A phenylalanine sits among the glutamates of an otherwise largely charged, helical surface. That is our binding site, on a DUF5655 domain-containing protein from unclassified Candidatus Aminicenantes.

Here is the target: MKDEIKNKLNSFFEDIRIIEQSQEEAKLEFEQFCEFIAEPAFEELIEGLEEMGSKARIIKSPREWILIRINFNFSQPIVFEYKLELIPKTVRLKLNQIVRYRLAKEREWQERVELFQLESQEKDLIKIDKNVLLANFLKTCQEHLFRFVTSPTL

And here is our starting minibinder, 63 residues long: MIEEYERLLRRYRKAYRELKRELKRAGGNAAARREIKRALERIQNAFIFAAYEARKLKREARQ

Here is the predicted structure of the unmutated complex.
Amino acid sequence: MKDEIKNKLNSFFEDIRIIEQSQEEAKLEFEQFCEFIAEPAFEELIEGLEEMGSKARIIKSPREWILIRINFNFSQPIVFEYKLELIPKTVRLKLNQIVRYRLAKEREWQERVELFQLESQEKDLIKIDKNVLLANFLKTCQEHLFRFVTSPTL
Amino acid sequence: MIEEYERLLRRYRKAYRELKRELKRAGGNAAARREIKRALERIQNAFIFAAYEARKLKREARQ
Repeated sequence: MKDEIKNKLNSFFEDIRIIEQSQEEAKLEFEQFCEFIAEPAFEELIEGLEEMGSKARIIKSPREWILIRINFNFSQPIVFEYKLELIPKTVRLKLNQIVRYRLAKEREWQERVELFQLESQEKDLIKIDKNVLLANFLKTCQEHLFRFVTSPTL
Repeated sequence: MIEEYERLLRRYRKAYRELKRELKRAGGNAAARREIKRALERIQNAFIFAAYEARKLKREARQ
């Protein structure tokens, strides 16, 4: 085998190893974000919601996603889910933001999936302030539920 | 030095989890809950800093 081909083959193996390492680091960063940022933020939200008579709980699948499920006790009760999901096999930490909601008495969910982005330029999830995360949650929740409550069902 | 940060991160995580259990045990004791929440915030901030620095060092070592 020519040295040129051998060198290219060796570089290929190294590239794969770097990719796998980056994917594992993304999972670690997501796990840290969940434990030290998202969970504390959602716990504060649960406390506030329960004071207002709405039940909520955190549901998680280790290193894959975290969500808060809220049973809003409006006159027409609404089940609302806000989920942050690690995009699989990413070499750079990227999350989906997934919103699902329905009337409590209905079976049909409304769902929206988009890339999780905050207005700040901060790229490290671990440095996200939990109040910024809560503000983003509230903005997202208001946008979807206001339309849902005030719009004709189409 | 990376190993030193990783040991520190494990110690912070353990302390953080113990304080969360203590918060739960404090129940309705408002003064105890305030003190534990302050301690949790300090450990959270320390963990965030150390985790960021450890990741920065790992990136530099790969170059």

The phenylalanine is the target's F36, and both binder helices rest against it. Each trial makes swaps in the binder and is compared with the running best, initially this starting design. All the structures and binding outcomes are computed, and none has been measured.

## Trial 1

We begin with Y16T/R17D/F47V/R55L. Binder Y16 and F47 lie against target F36, R17 pairs with target E35, and R55 meets target E29 and Q32. Predicted affinity falls steeply, leaving no reliable bound structure. Shrinking the rings around F36 and facing E35 with an acid are both plausible causes.

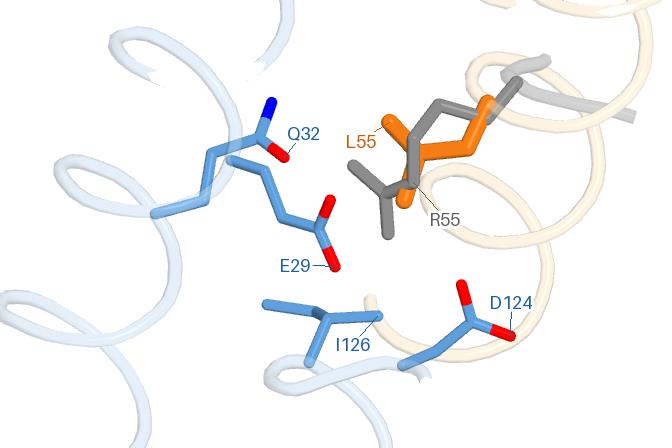
R55L is laid onto the earlier pose, with the old side chain gray, the new one orange, and target E29, Q32, D124 and I126 blue. Dashes in these pictures mark polar contacts in a single prediction; the discussion ignores those that don't recur across predictions.

## Trial 2

Next is A51L/Y52E, on the second helix. A51 grazes target Q32 and I126, while Y52 rests on target D124 and K127. The pair is predicted to be severely damaging. Leucine may be too bulky here, and glutamate may be repelled by D124.

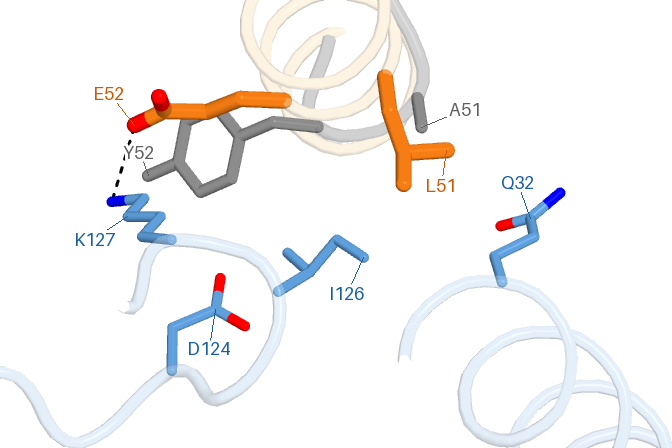
Y52E and A51L appear with target Q32, D124, I126 and K127.

## Trial 3

In A30R/A31R/Q44E/I48T, the alanines have no lasting target contact, Q44 hydrogen-bonds to the backbone of target F36, and I48 leans on target I126. Predicted affinity drops a long way. With no trustworthy pose to inspect, we cannot assign the loss to any one swap.

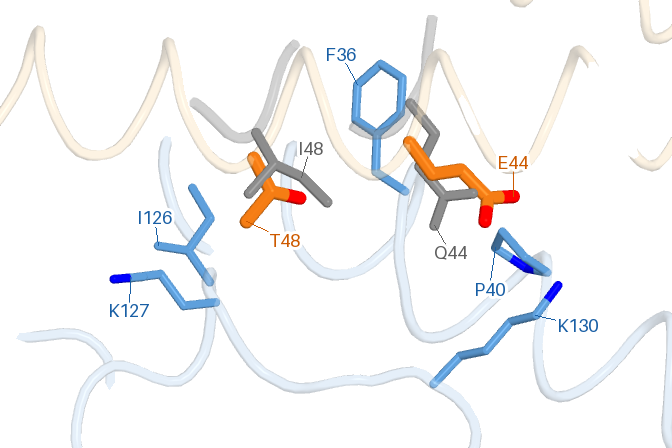
Q44E and I48T are shown near target F36, P40, I126 and K130.

## Trial 4

Q44E/I48T/R55L changes the second helix where it meets target F36, I126, and the E29 and Q32 patch, respectively. This is predicted to be very damaging. The previous trial's arginines are absent, so a large loss can occur without them.

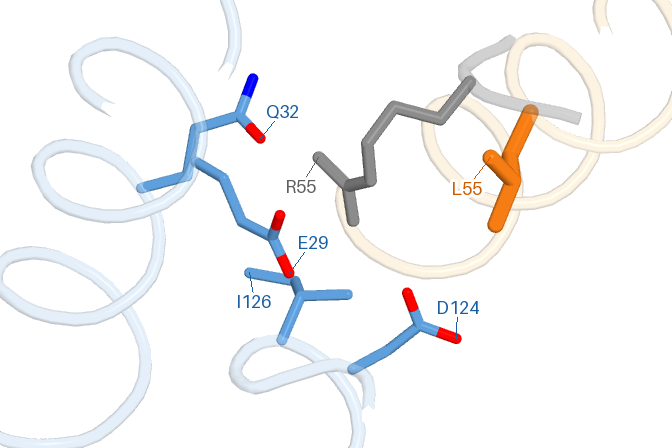
R55L is overlaid on the earlier pose beside target E29, Q32, D124 and I126.

## Trial 5

Now take just I48T/R55L, altering the contacts with target I126, E29 and Q32 while keeping binder Q44. Again, predicted affinity falls sharply. Perhaps the starting interface cannot afford a smaller hydrophobic contact together with the loss of arginine's charge and hydrogen bonding.

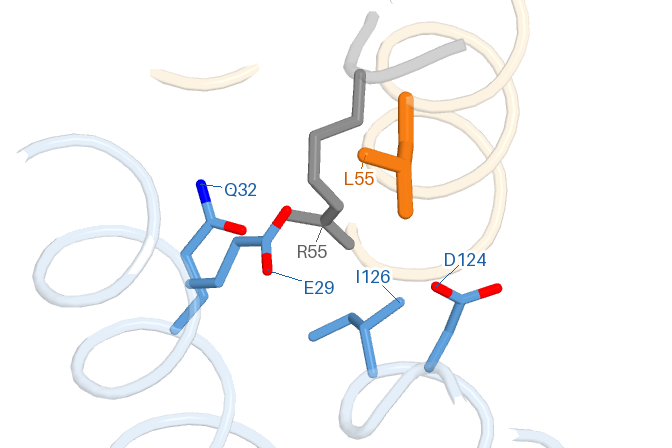
R55L is drawn with target E29, Q32, D124 and I126.

## Trial 6

Y5K/R13Q/I48T/F49D spans both helices. Y5 and F49 have no steady partner, R13 bridges to target E31 and E35 and touches F36, and I48 sits on target I126. The set is predicted to be advantageous and becomes the running best.

Q13 hydrogen-bonds to E35 and still touches F36, T48 stays on I126, and binder Q44 now also presses against F36. D49 gains a salt bridge to target K127, an appealing explanation for the improvement, although the swaps arrive together.

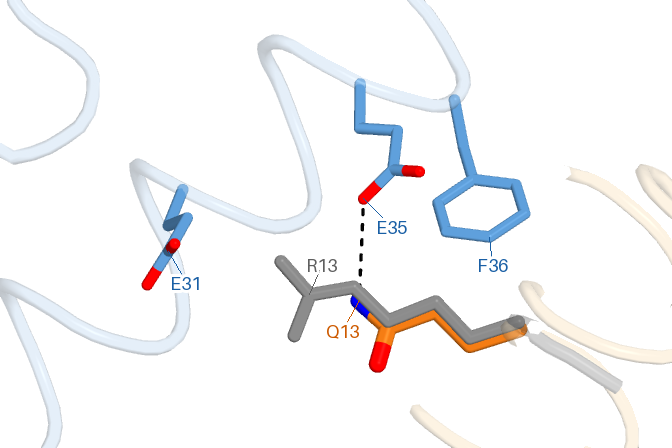
R13Q is shown with target E31, E35 and F36.

## Trial 7

With K14T/I36L/R55L, only R55 starts out engaged, forming salt bridges to target E29 and D124 in the running best. The swaps are predicted to be tolerated, with no clear gain, and are not kept.

L55 only brushes those acids, while binder T48 picks up target I37 and Y52 picks up target I126. That packing may offset the lost bridges. Compare trial 5: the effect of T48 with L55 evidently depends on the rest of the binder.

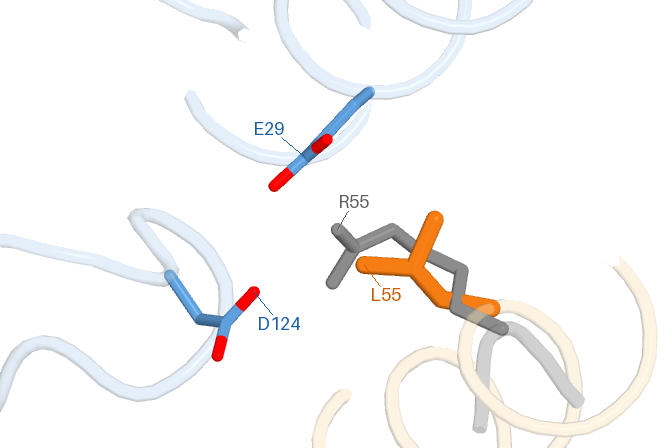
R55L appears beside target E29 and D124.

## Trial 8

Consider Q13N/R17K/D49Y/R62K. Q13 and R17 engage target E35, D49 pairs with target K127, and R62 with target E25. We see a large fall in predicted affinity. Tyrosine removes the charge facing K127, and even the conservative swaps shorten side chains, which may put partners out of reach.

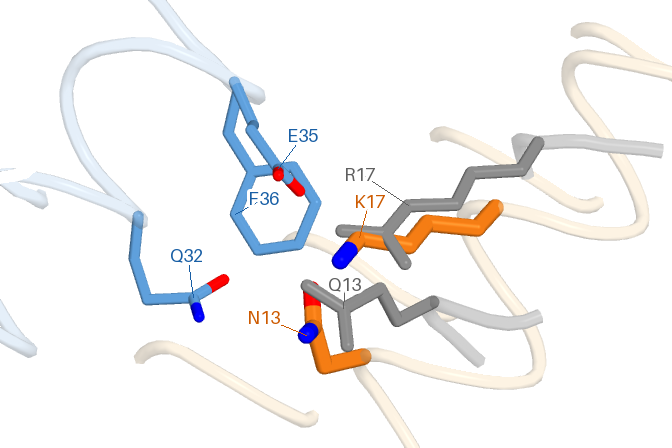
Q13N and R17K are drawn with target Q32, E35 and F36.

## Trial 9

Q44Y/R59H replaces the glutamine against target F36 and an arginine that pairs with target D124. The combination is predicted to be highly damaging. Tyrosine might crowd the site, while histidine, shorter and mostly neutral, is probably a poor partner for D124.

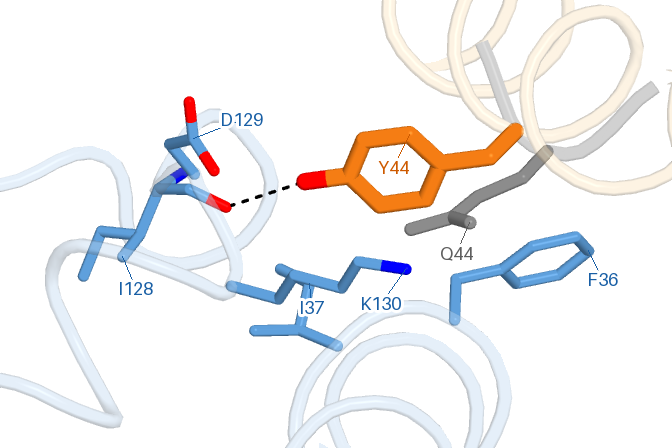
Q44Y is shown among target F36, I37, I128, D129 and K130.

## Trial 10

Q13R/N45D restores the original arginine where Q13 meets target E35 and F36, and changes N45, which has no regular contact. Predicted affinity is essentially unchanged, so the running best stands.

R13 lies against E35 and F36 without its earlier salt bridges, D45 stays free, and binder E41 comes near the like-charged target E44. This suggests that glutamine at 13 is not the main source of the gain in trial 6.

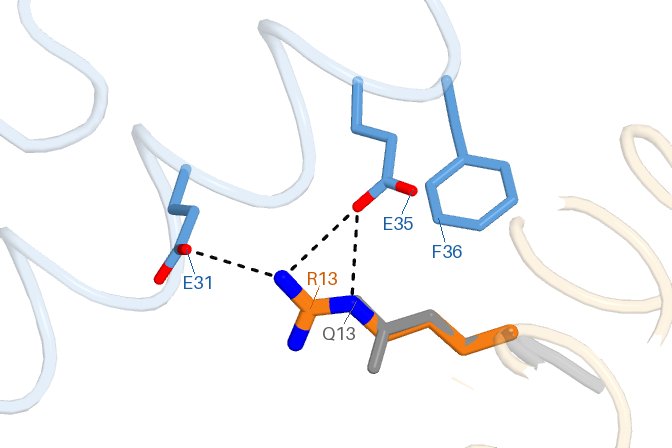
Q13R appears with target E31, E35 and F36.

## Trial 11

In R17K/Q44M/F47D/R62V, the arginines pair with target E35 and E25, and Q44 and F47 both contact target F36. Predicted affinity plunges. F47D is a natural suspect, since burying a charge against an aromatic ring is costly, but the other swaps could contribute.

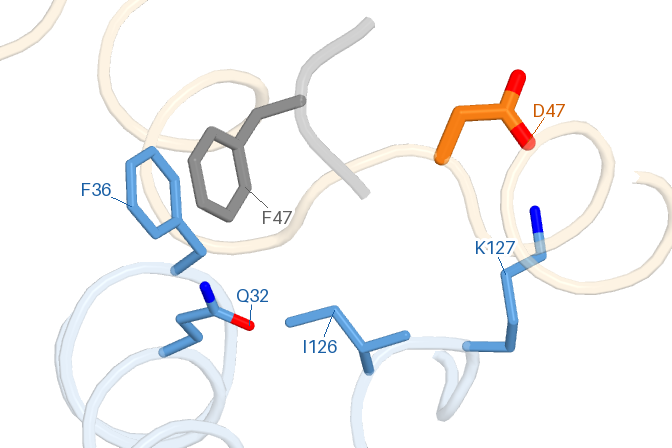
F47D is laid onto the earlier pose with target Q32, F36, I126 and K127.

## Trial 12

K20N/D49Q puts neutral amides in place of the residues paired with target E43 and K127. The change is predicted to be strongly damaging. Amides can hydrogen-bond but cannot form salt bridges, so charge probably matters at one or both positions.

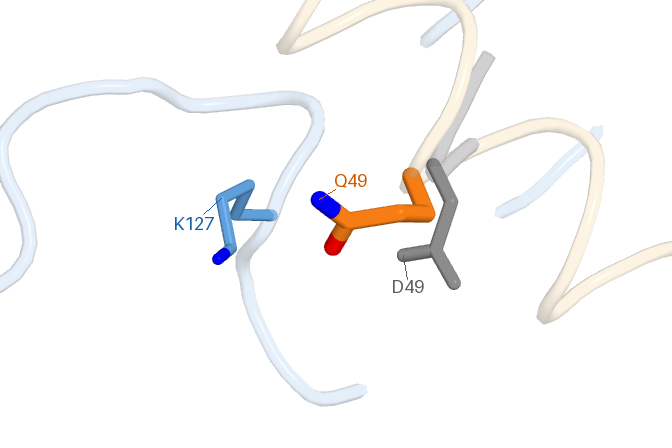
D49Q is drawn beside target K127.

## Trial 13

Now we have Q13S/R17L/F47Q/K58R. Q13 and R17 contact target E35, F47 covers target Q32 and F36, and K58 just reaches target E25. Here predicted affinity falls heavily. The likely cost is weaker polar pairing with E35 along with less packing around F36.

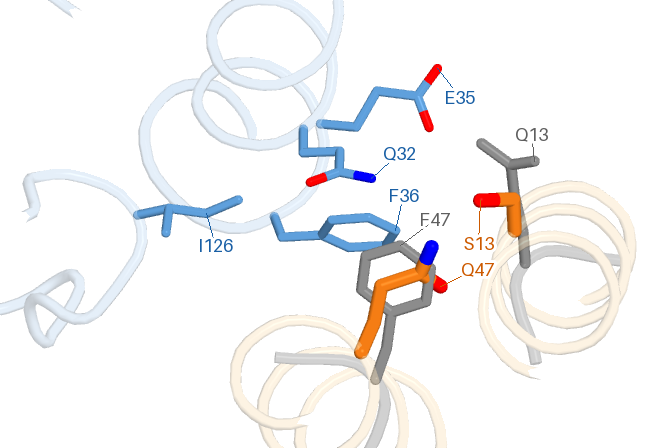
Q13S and F47Q are shown with target Q32, E35, F36 and I126.

## Trial 14

R17T/K20R alters the first helix's salt bridges to target E35 and E43. It is predicted to be severely damaging. Threonine is short and uncharged, so losing the E35 bridge is the simplest reading, though arginine at 20 may also fit poorly.

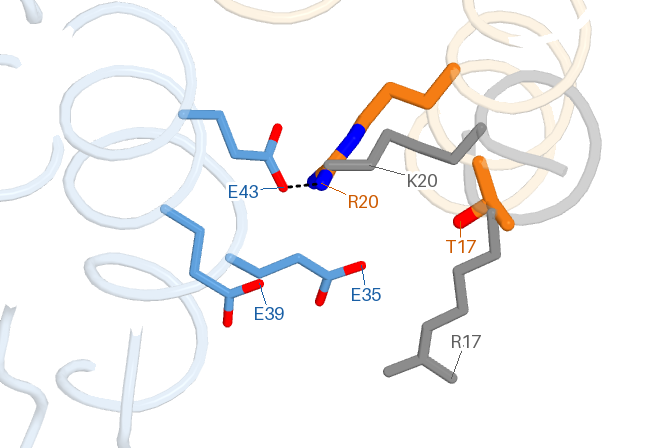
K20R and R17T appear with target E35, E39 and E43.

## Trial 15

Y52E/R62S changes the tyrosine lying on target D124 and K127 and the arginine paired with target E25. Predicted affinity ends up far below that of the running best. Both trials containing Y52E lose heavily, which points to a need for the ring, but neither tests that swap alone.

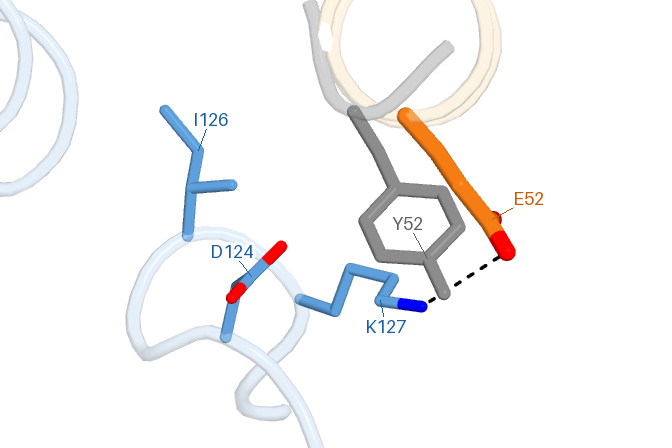
Y52E is shown near target D124, I126 and K127.

## Trial 16

In Q13S/D49E/A51G/R59S, Q13 contacts target E35 and F36, D49 and R59 pair with target K127 and D124, and A51 skims target Q32 and I126. The set is predicted to be very damaging. Glycine may loosen the helix, and the serines may be too short to hold the old contacts.

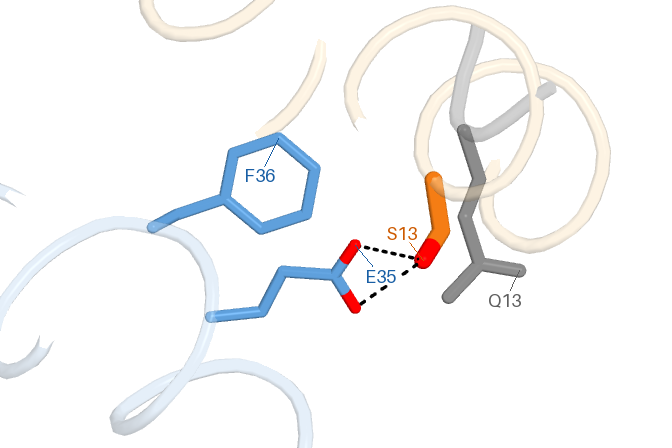
Q13S is drawn with target E35 and F36.

## Trial 17

Q44E/A54V/R55L lies along the second helix. Q44 touches target F36 and hydrogen-bonds to its backbone, A54 has no stable contact, and R55 bridges to target E29 and D124. Predicted affinity rises, and these swaps join the running best.

E44 now lies on target P40 and pairs with target K130, L55 rests on D124, and V54 stays unengaged. Binder Y16, T48 and Y52 add packing on target E35, I37 and I126, respectively. The K130 bridge may help, but it is not isolated. Notice that every swap from trial 4 is now present, in a different background.

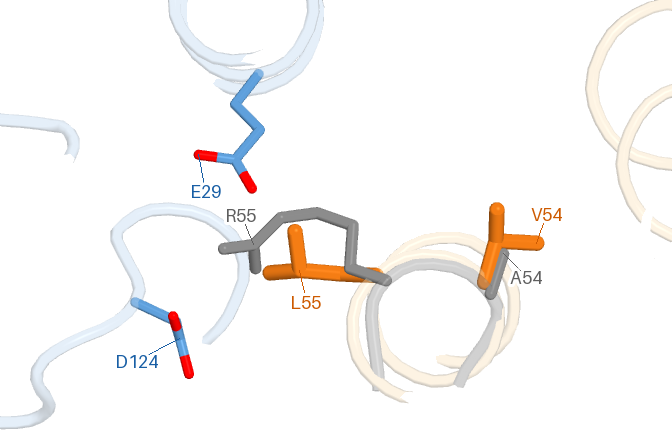
R55L and A54V appear with target E29 and D124.

## Trial 18

F47I/T48Y changes neighbors: F47 against target Q32 and F36, and T48 against target I37 and I126. The fall in predicted affinity is large, and no dependable pose emerges. Isoleucine gives up the aromatic face, and tyrosine may be too big for a space that accommodates threonine or isoleucine.

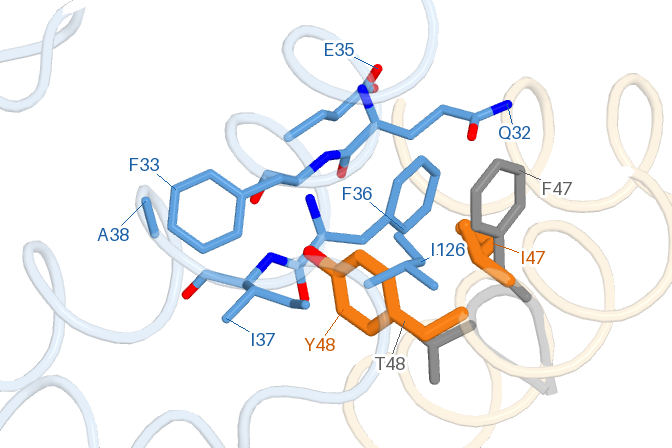
T48Y and F47I are overlaid on the earlier pose near target Q32, F36, I37 and I126.

## Trial 19

A39Q/A46E replaces second-helix alanines that make no consistent contact with the target. The pair is predicted to be advantageous and is carried forward. Neither new side chain finds a steady partner, so the contacts do not explain the gain.

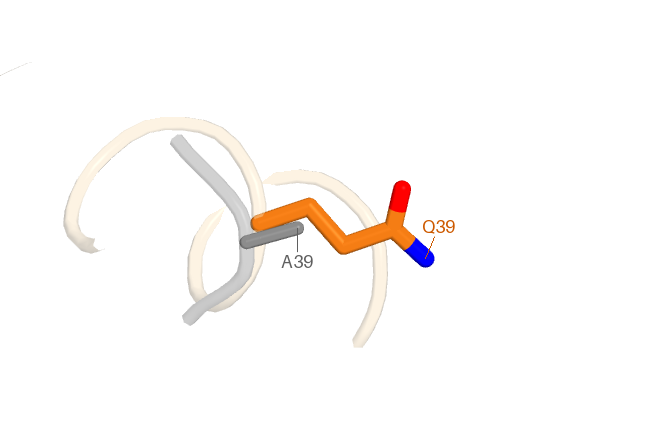
A39Q is shown with no target residue close enough to draw.

## What this target wants

The overall best design is this one: MIEEKERLLRRYQKAYRELKRELKRAGGNAAARREIKRQLERIENEFTDAAYEVLKLKREARQ

It carries Y5K/R13Q/A39Q/Q44E/A46E/I48T/F49D/A54V/R55L. Its predicted affinity is far above that of the start, and its interface is modelled with confidence.

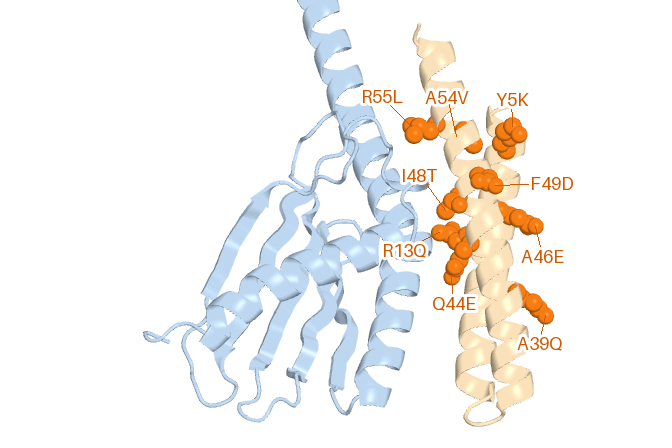
The whole final complex shows the target in pale blue, the binder in pale orange, and side chains that differ from the start as orange spheres.

The predictions favor a packed center. The binder's aromatic Y16 and F47 lie against target F36, joined by glutamine or arginine at 13. Compact T48, small A51 and aromatic Y52 gather around target I126, and position 55 can take leucine or arginine beside target D124, given a suitable background.

Around that center, they favor complementary charges. Binder R17, K20, K37, R59 and R62 meet target E35, E43, E47, D124 and E25, respectively. The target's lysines have partners too, with binder D49 facing K127 and binder E44 facing K130.

The predictions argue against removing the rings at binder positions 16, 47 and 52, adding tyrosine at 44 or 48 or leucine at 51, and neutralizing 17, 20, 49, 59 or 62. These are inferences from grouped swaps, and the same swaps can fare very differently as the surrounding binder changes.